The target is Holo, a protein from Actinomycetes; the sequence used here may represent a single domain. Its binding site is a largely helical surface where nonpolar side chains lie among polar and charged ones.

Target sequence: MAIEDGWREVEAWIIDQQDTDSRRAELEPDLDLFETGILTSLQVVELHVVIERAGGQKVDRMQIEPDNFRSLEAIQRKFFPGLLPQASQ

Starting design, a 78-residue minibinder: MSEFERRLRRFVKRAAKDDNILESWLDLKKFFKEYVKELEKSGNLEEAEEARILLAKIEKFFKLEYEILERKKERKNQ

Structure prediction before any mutation:
């Protein structure tokens, strides 16, 4: 319940980071967010705070690693493990 | 929201308008180092160490982003 709402908040935040000219309404779970340019290194600074607020607990700084942020699926698996499988329709 | 988070988010939004990724990264490092000094002066040593760790973690993402951008420049030149 609260975890699913938190995940949806994080997902929406990531979708909103796209440029308005080429914005995708949905992102594939395994799409590489850095290769596509959707996430930048500076945005990770803000994103980990978004994850903490949405999940209601502090993110372990040791888990702030590129492999854990590469895709929606990676973020969901690491920081929202109670949501399996993906909640998207 | 902590004062650090507010200042950091404001900084990141300004830096996102700049196309110079290396300058943006150097400015972020300076922001973090100044914040760590403030924490140490006020006796918040644990929080200062956590900020240091966060900066080190973010550096890994900067390196990834830089490598991606360099690869894209090489592909465009071909």
């Amino acid at each position: 319940m609260a975890i699913e709402d938190g995940w949806r908040e994080v997902e929406a935040w990531i979708i909103d980071q796209q440029d308005t000219d080429s914005r995708r309404a949905e992102l594939e779970p395994d799409l590489d967010l850095f290769e596509t340019g959707i996430l930048t290194s500076l945005q990770v600074v803000e994103l980990h705070v978004v994850i903490e607020r949405a999940g209601g607990q502090k993110v372990d700084r040791m888990q702030i690693e590129p492999d854990n942020f590469r895709s929606l699926e990676a973020i969901q698996r690491k920081f929202f493990p109670g949501l399996l499988p993906q909640a998207s329709q | 929201m902590s004062e650090f988070e507010r200042r950091l988010r404001r900084f990141v939004k300004r830096a996102a308008k700049d196309d110079n990724i290396l300058e943006s990264w150097l400015d972020l490092k300076k922001f973090f180092k100044e914040y760590v000094k403030e924490l140490e002066k006020s006796g918040n040593l644990e929080e200062a160490e956590e900020a240091r760790i966060l900066l080190a973690k973010i550096e890994k993402f900067f390196k990834l982003e830089y490598e991606i951008l360099e690869r894209k420049k090489e592909r465009k030149n071909q």

Helix 1 of the starting binder lies against target Leu42, Val45 and Glu46, while helix 3 runs from target Lys58 and Arg61 past Ser41 to Phe34 and Glu35. All structures and effects are computed rather than measured, with each outcome drawn from a comparison of predicted interfaces. Each round mutates the baseline, the best design so far, and is judged against it.

## Round 1

R9I in helix 1 and I58L in helix 3 are together predicted to bind better. Binder Ile9 gives up the arginine's salt bridge to target Glu46, but still touches that residue and adds Val49. Binder Leu58 keeps target Val45 and loses Val44. Added nonpolar packing at position 9 may explain the gain, although neither mutation is isolated. Both enter the baseline.

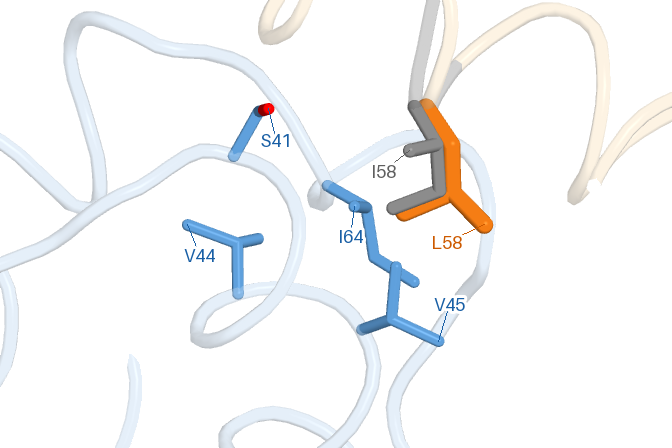
I58L near target Ser41, Val44, Val45 and Ile64, with the old side chain gray, the new one orange and target residues blue. Dashes in these pictures mark polar contacts in a single prediction; some don't hold up in repeat predictions, and the text doesn't count them.

## Round 2

E5Q in helix 1 with E65D in helix 3 ranks lower and is discarded. Binder Gln5 replaces a like-charge approach to target Glu52 with a hydrogen bond, which looks favorable. Binder Asp65 retains the glutamate's contacts with target Thr40 and Ser41, but binder Lys72 loses its hydrogen bond to the backbone of target Glu35.

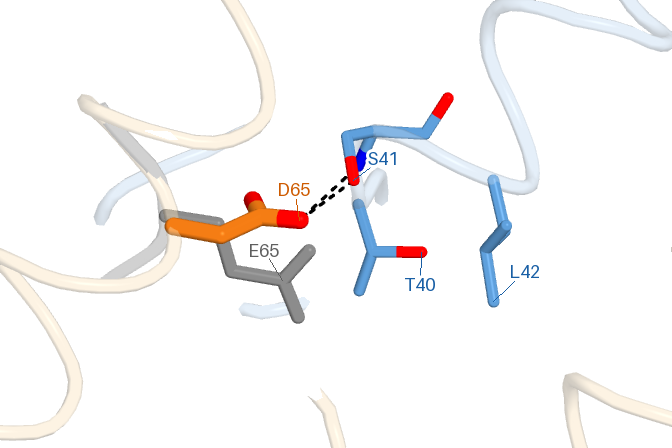
E65D beside target Thr40, Ser41 and Leu42.

## Round 3

Pairing K13R in helix 1 with E65D underperforms in silico, leaving the baseline unchanged. Arginine forms the same salt bridge to target Glu46 as lysine, and binder Lys72 again loses its bond to target Glu35. Suspicion falls on the mutation shared with round 2.

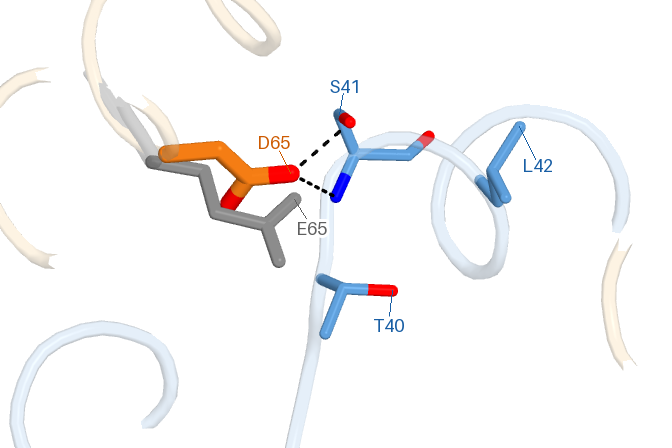
E65D in this variant, with target Thr40, Ser41 and Leu42.

## Round 4

E65D alone is expected to hurt and is not kept. The aspartate still touches target Thr40 and hydrogen-bonds to both the backbone and side chain of Ser41, so the contacts do not explain the decline. Being one methylene shorter, it may make these bonds with poorer geometry.

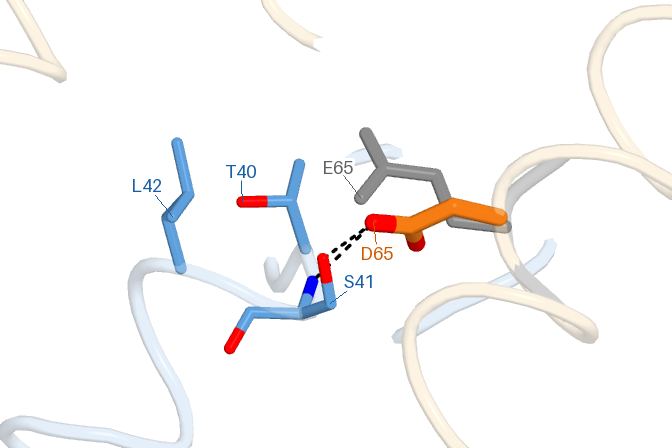
The single mutation E65D near target Thr40, Ser41 and Leu42.

## Round 5

The helix 3 pair F62H and R71N is predicted to bind worse. Binder Phe62 rests against target Ser41 and Leu42, whereas the more polar histidine only grazes Ser41. Binder Asn71 loses the arginine's salt bridge to target Glu35. Either loss could matter, and new contacts from binder Trp25 to target Ser41 and Leu42 apparently fail to compensate. The baseline stands.

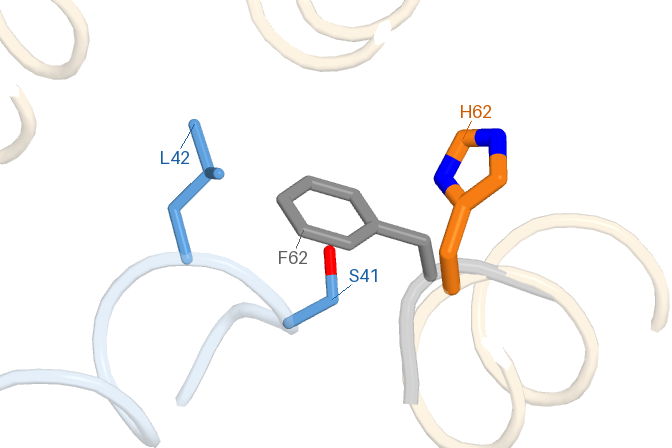
F62H next to target Ser41 and Leu42.

## Round 6

S24Q in helix 2 outperforms the baseline in silico and is carried forward. Serine scarcely reaches target Leu42, while glutamine lies against it. The longer side chain probably helps cover this leucine, since even a polar residue can offer methylene groups for packing.

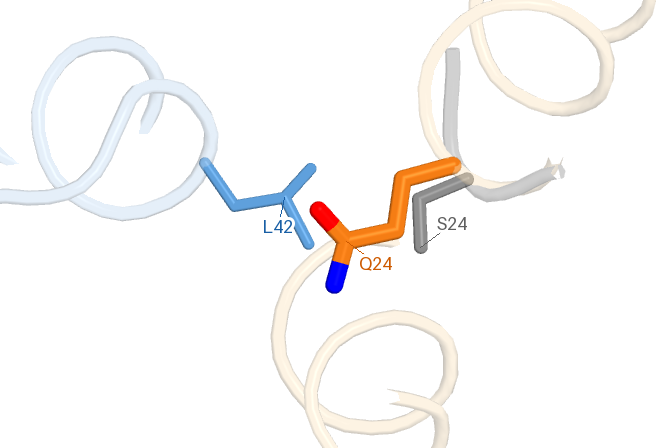
S24Q beside target Leu42.

## Round 7

With K57R and E65V, both in helix 3, the design ranks far lower and is dropped. No reliable placement of the binder emerges, so its new contacts are unknown. In the baseline, binder Lys57 forms a salt bridge with target Glu65, and the binder's own Glu65 hydrogen-bonds to target Ser41. Arginine preserves the charge, but a valine side chain cannot hydrogen-bond, making E65V the likelier cause.

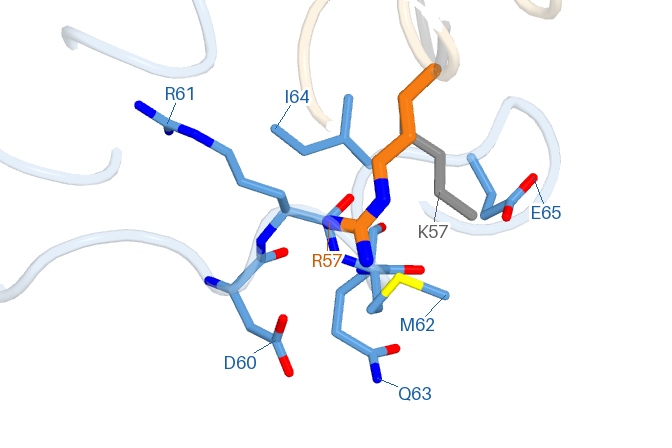
K57R, overlaid on the baseline pose, with target residues Asp60 through Glu65.

## Round 8

E5Q combined with K57Q is expected to help, and both join the baseline. Binder Gln5 again hydrogen-bonds to target Glu52, presumably relieving repulsion. Binder Gln57 trades the salt bridge with target Glu65 for hydrogen bonds to the backbone of Met62 and Ile64, a role suited to an amide that both donates and accepts. Binder Glu50 also gains a salt bridge to target Lys58. The credit cannot be divided between the mutations.

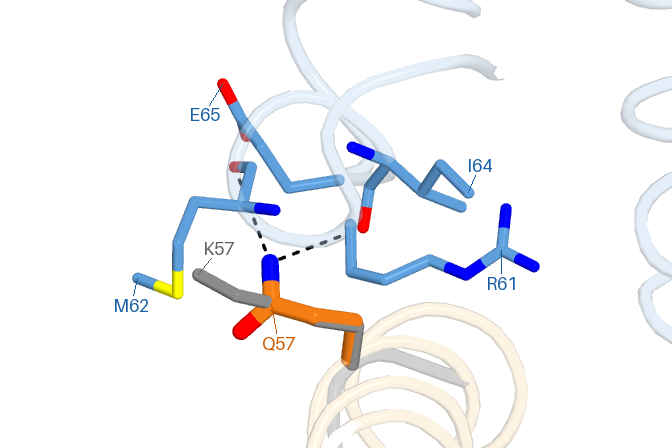
K57Q among target Arg61, Met62, Ile64 and Glu65.

## Round 9

I9T in helix 1 and F61H in helix 3 are predicted to bind far worse and are rejected. Binder Thr9 lets go of target Glu46 and Val49. Binder Phe61 occupies a largely hydrophobic patch including target Phe34, Val44, Ile64, Pro66 and Phe69. Histidine hydrogen-bonds to the backbone of target Ile64 but loses packing with that residue and Phe34. Both mutations plausibly sacrifice nonpolar burial.

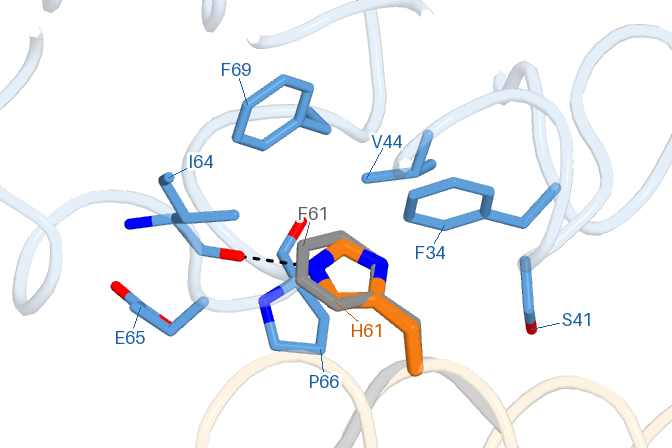
F61H with target Phe34, Val44, Ile64, Pro66 and Phe69.

## Round 10

The helix 3 mutations I53L and Q57I underperform severely in silico, and neither is kept. The variant cannot be placed on the target with confidence. In the baseline, binder Ile53 touches target Arg61, and binder Gln57 bonds to the target backbone. Isoleucine cannot supply those side-chain bonds, although the altered shape at position 53 may also contribute.

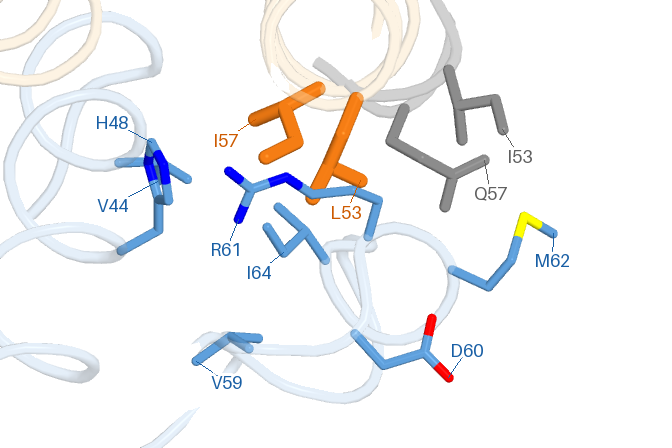
Q57I and I53L, overlaid on the baseline pose, near target His48, Arg61, Met62 and Ile64.

## Round 11

Introducing E65Y and I68F into helix 3 is expected to hurt greatly. The binder adopts a different pose in which neither aromatic residue holds a steady contact. Position 65 loses its hydrogen bonds to target Ser41, and position 68 its packing against target Phe34 and Glu35. The rings may be too bulky for the original arrangement. The baseline is retained.

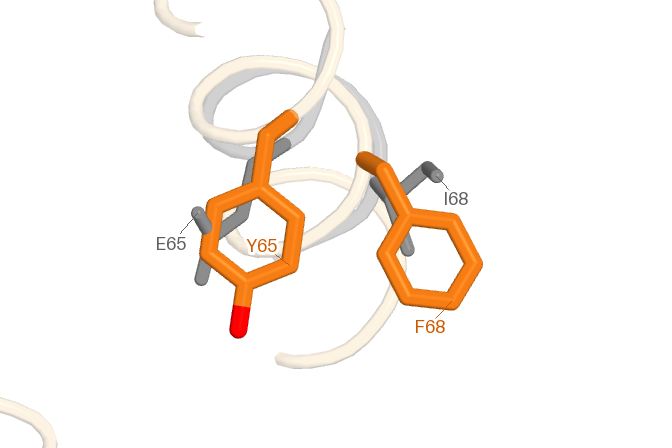
E65Y and I68F, with the baseline binder superposed on the variant's pose.

## Round 12

F62Y with L69E, both in helix 3, ranks lower and is set aside. Binder Tyr62 only brushes target Ser41, losing the phenylalanine's packing against Ser41 and Leu42, and the backbone hydrogen bonds from binder positions 61 and 62 to Ser41 disappear. Position 69 has no stable target contact in either form. The added hydroxyl may fit poorly, though an indirect effect of L69E remains possible.

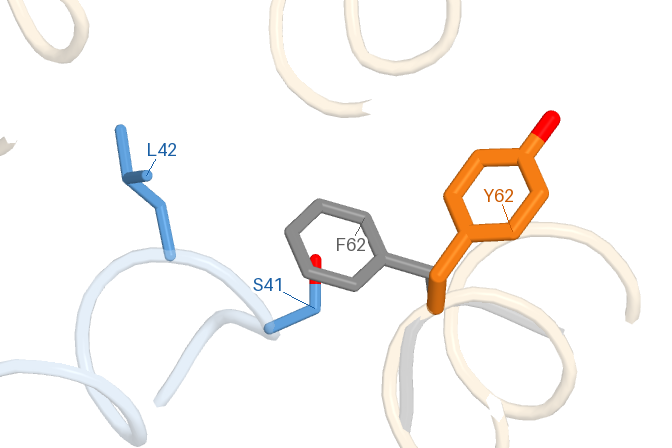
F62Y near target Ser41 and Leu42.

## Round 13

Much worse binding is predicted for E50R and Q57M in helix 3, so the baseline stays. Reversing the charge at position 50 turns a salt bridge with target Lys58 into a likely repulsion. Binder Met57 lies against target Ile64 and Phe69 but lacks the glutamine's bonds to the target backbone. Either change could account for the drop.

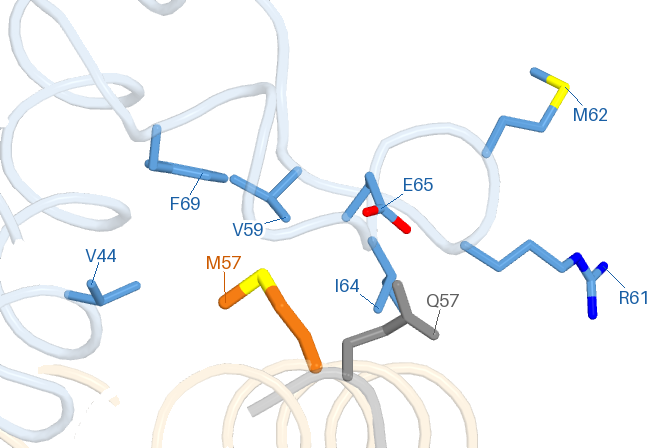
Q57M with target Arg61, Met62, Ile64 and Phe69.

## Round 14

F61I and L64I in helix 3 rank far below the baseline and are not adopted. Binder Ile64 touches target Phe34 and Pro66 just as leucine does. Binder Ile61 keeps much of the ring's packing but loses target Phe69 and the backbone hydrogen bond to Ser41, from which binder Phe62 also withdraws. This suggests that hydrophobicity alone is insufficient at position 61.

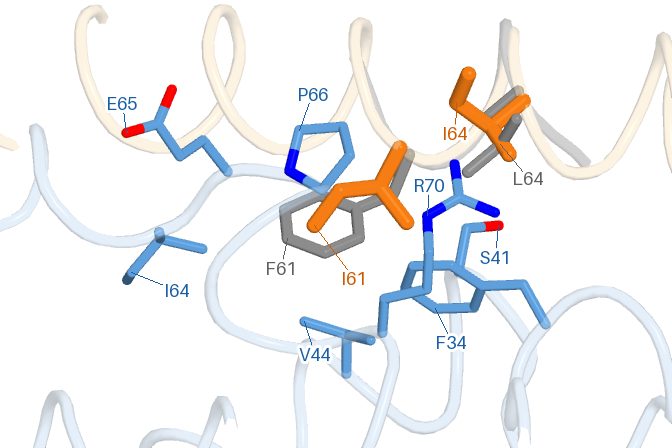
F61I and L64I near target Phe34, Ser41, Val44, Ile64 and Pro66.

## Round 15

V12P in helix 1 together with F62Y underperforms by a wide margin in silico and is discarded. Binder Val12 sits against target Leu42 and Val45, whereas proline hardly meets Leu42. Binder Tyr62 again only skims target Ser41. Proline lacks the backbone NH of a regular helix, so distortion of helix 1 may compound the lost packing.

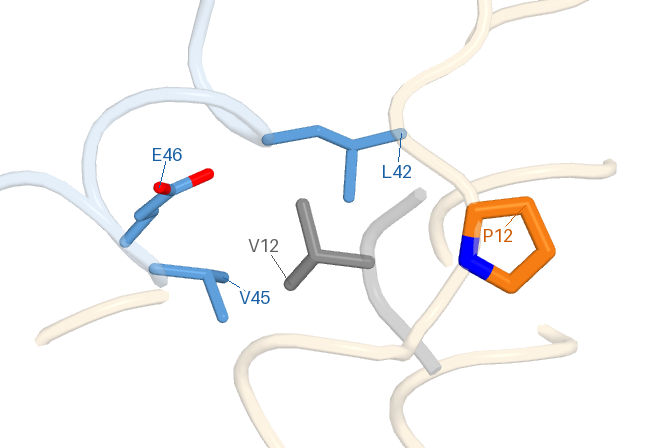
V12P beside target Leu42, Val45 and Glu46.

## Round 16

On its own, E65F is predicted to bind far worse and is rejected. The pose changes, and binder Phe65 keeps none of the glutamate's contacts with target Thr40 and Ser41. Alongside the aspartate, valine and tyrosine variants, this suggests that the position needs a hydrogen-bond acceptor with the reach and shape of glutamate.

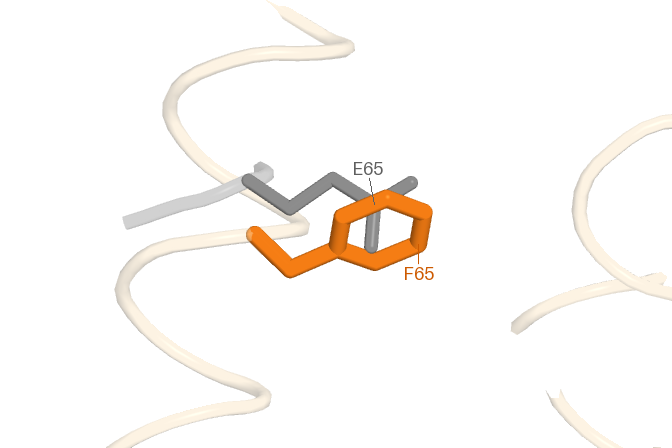
E65F, with the baseline binder superposed on the variant's pose.

## Round 17

The single mutation F61S is expected to hurt badly, and the baseline keeps its phenylalanine. No dependable pose is found for the variant. Small, polar serine presumably cannot fill the space among target Phe34, Val44, Ile64, Pro66 and Phe69, consistent with the histidine and isoleucine variants.

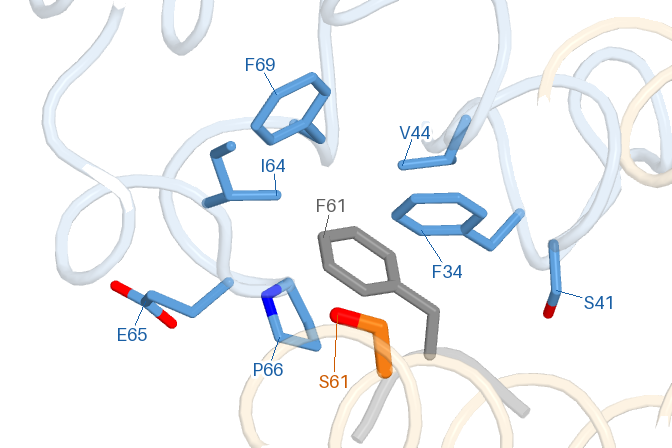
F61S, overlaid on the baseline pose, with target Phe34, Val44, Ile64, Pro66 and Phe69.

## Round 18

L54Q with Q57I, both in helix 3, ranks much lower and is not retained. Binder Leu54 nestles against target His48, Arg61 and Ile64, while glutamine makes only marginal contact with Arg61. Binder Ile57 touches target Arg61 and Ile64 without bonding to the backbone, and binder Glu50 loses its salt bridge to target Lys58. The polar and nonpolar roles of positions 54 and 57 do not appear interchangeable.

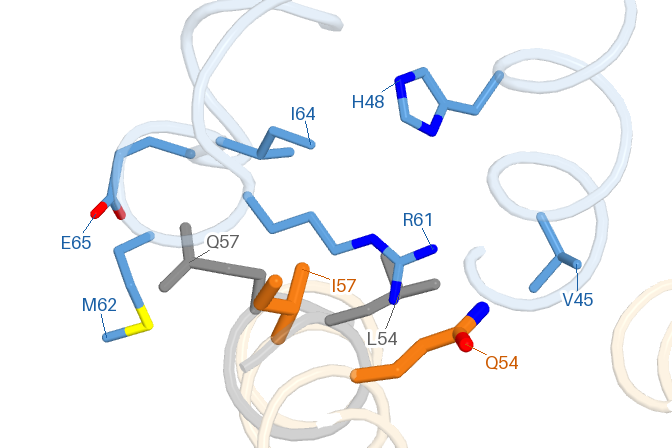
Q57I and L54Q near target His48, Arg61, Met62 and Ile64.

## Resulting design

The best design is the baseline set in round 8. It carries E5Q, R9I, S24Q, K57Q and I58L, ranks far higher than the starting design and has a confidently predicted interface.

Final sequence: MSEFQRRLIRFVKRAAKDDNILEQWLDLKKFFKEYVKELEKSGNLEEAEEARILLAQLEKFFKLEYEILERKKERKNQ

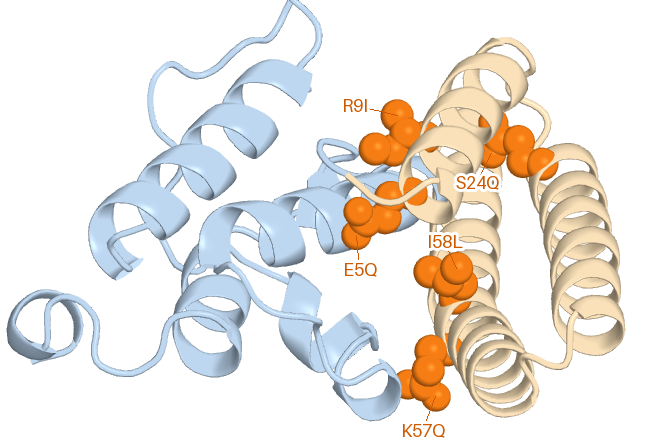
The whole final complex, with the target pale blue, the binder pale orange and side chains that differ from the start as orange spheres.

The predictions favor a binder anchored by two residues of helix 3, each supported by single mutations: Phe61, whose ring fills the patch around target Phe34, Val44 and Phe69, and Glu65, which hydrogen-bonds to target Ser41. A single mutation also supports binder Gln24, which reaches target Leu42.

The remaining preferences are less certain because they come from paired mutations. Nonpolar binder residues Ile9, Val12, Leu58 and Phe62 cover the strip formed by target Leu42, Val45 and Val49, and binder Leu54 packs beside target His48. Polar groups are favored where they have a partner: binder Gln57 with the backbone of target Met62 and Ile64, binder Gln5 with target Glu52, binder Glu50 with target Lys58, and binder Arg71 with target Glu35.

On the binder, the predictions argue against shortening Glu65 or making it hydrophobic or aromatic, shrinking Phe61, and adding polarity at positions 54, 61 or 62. They also disfavor designs with a nonpolar residue at position 57, a positive charge at position 50 or a proline at position 12.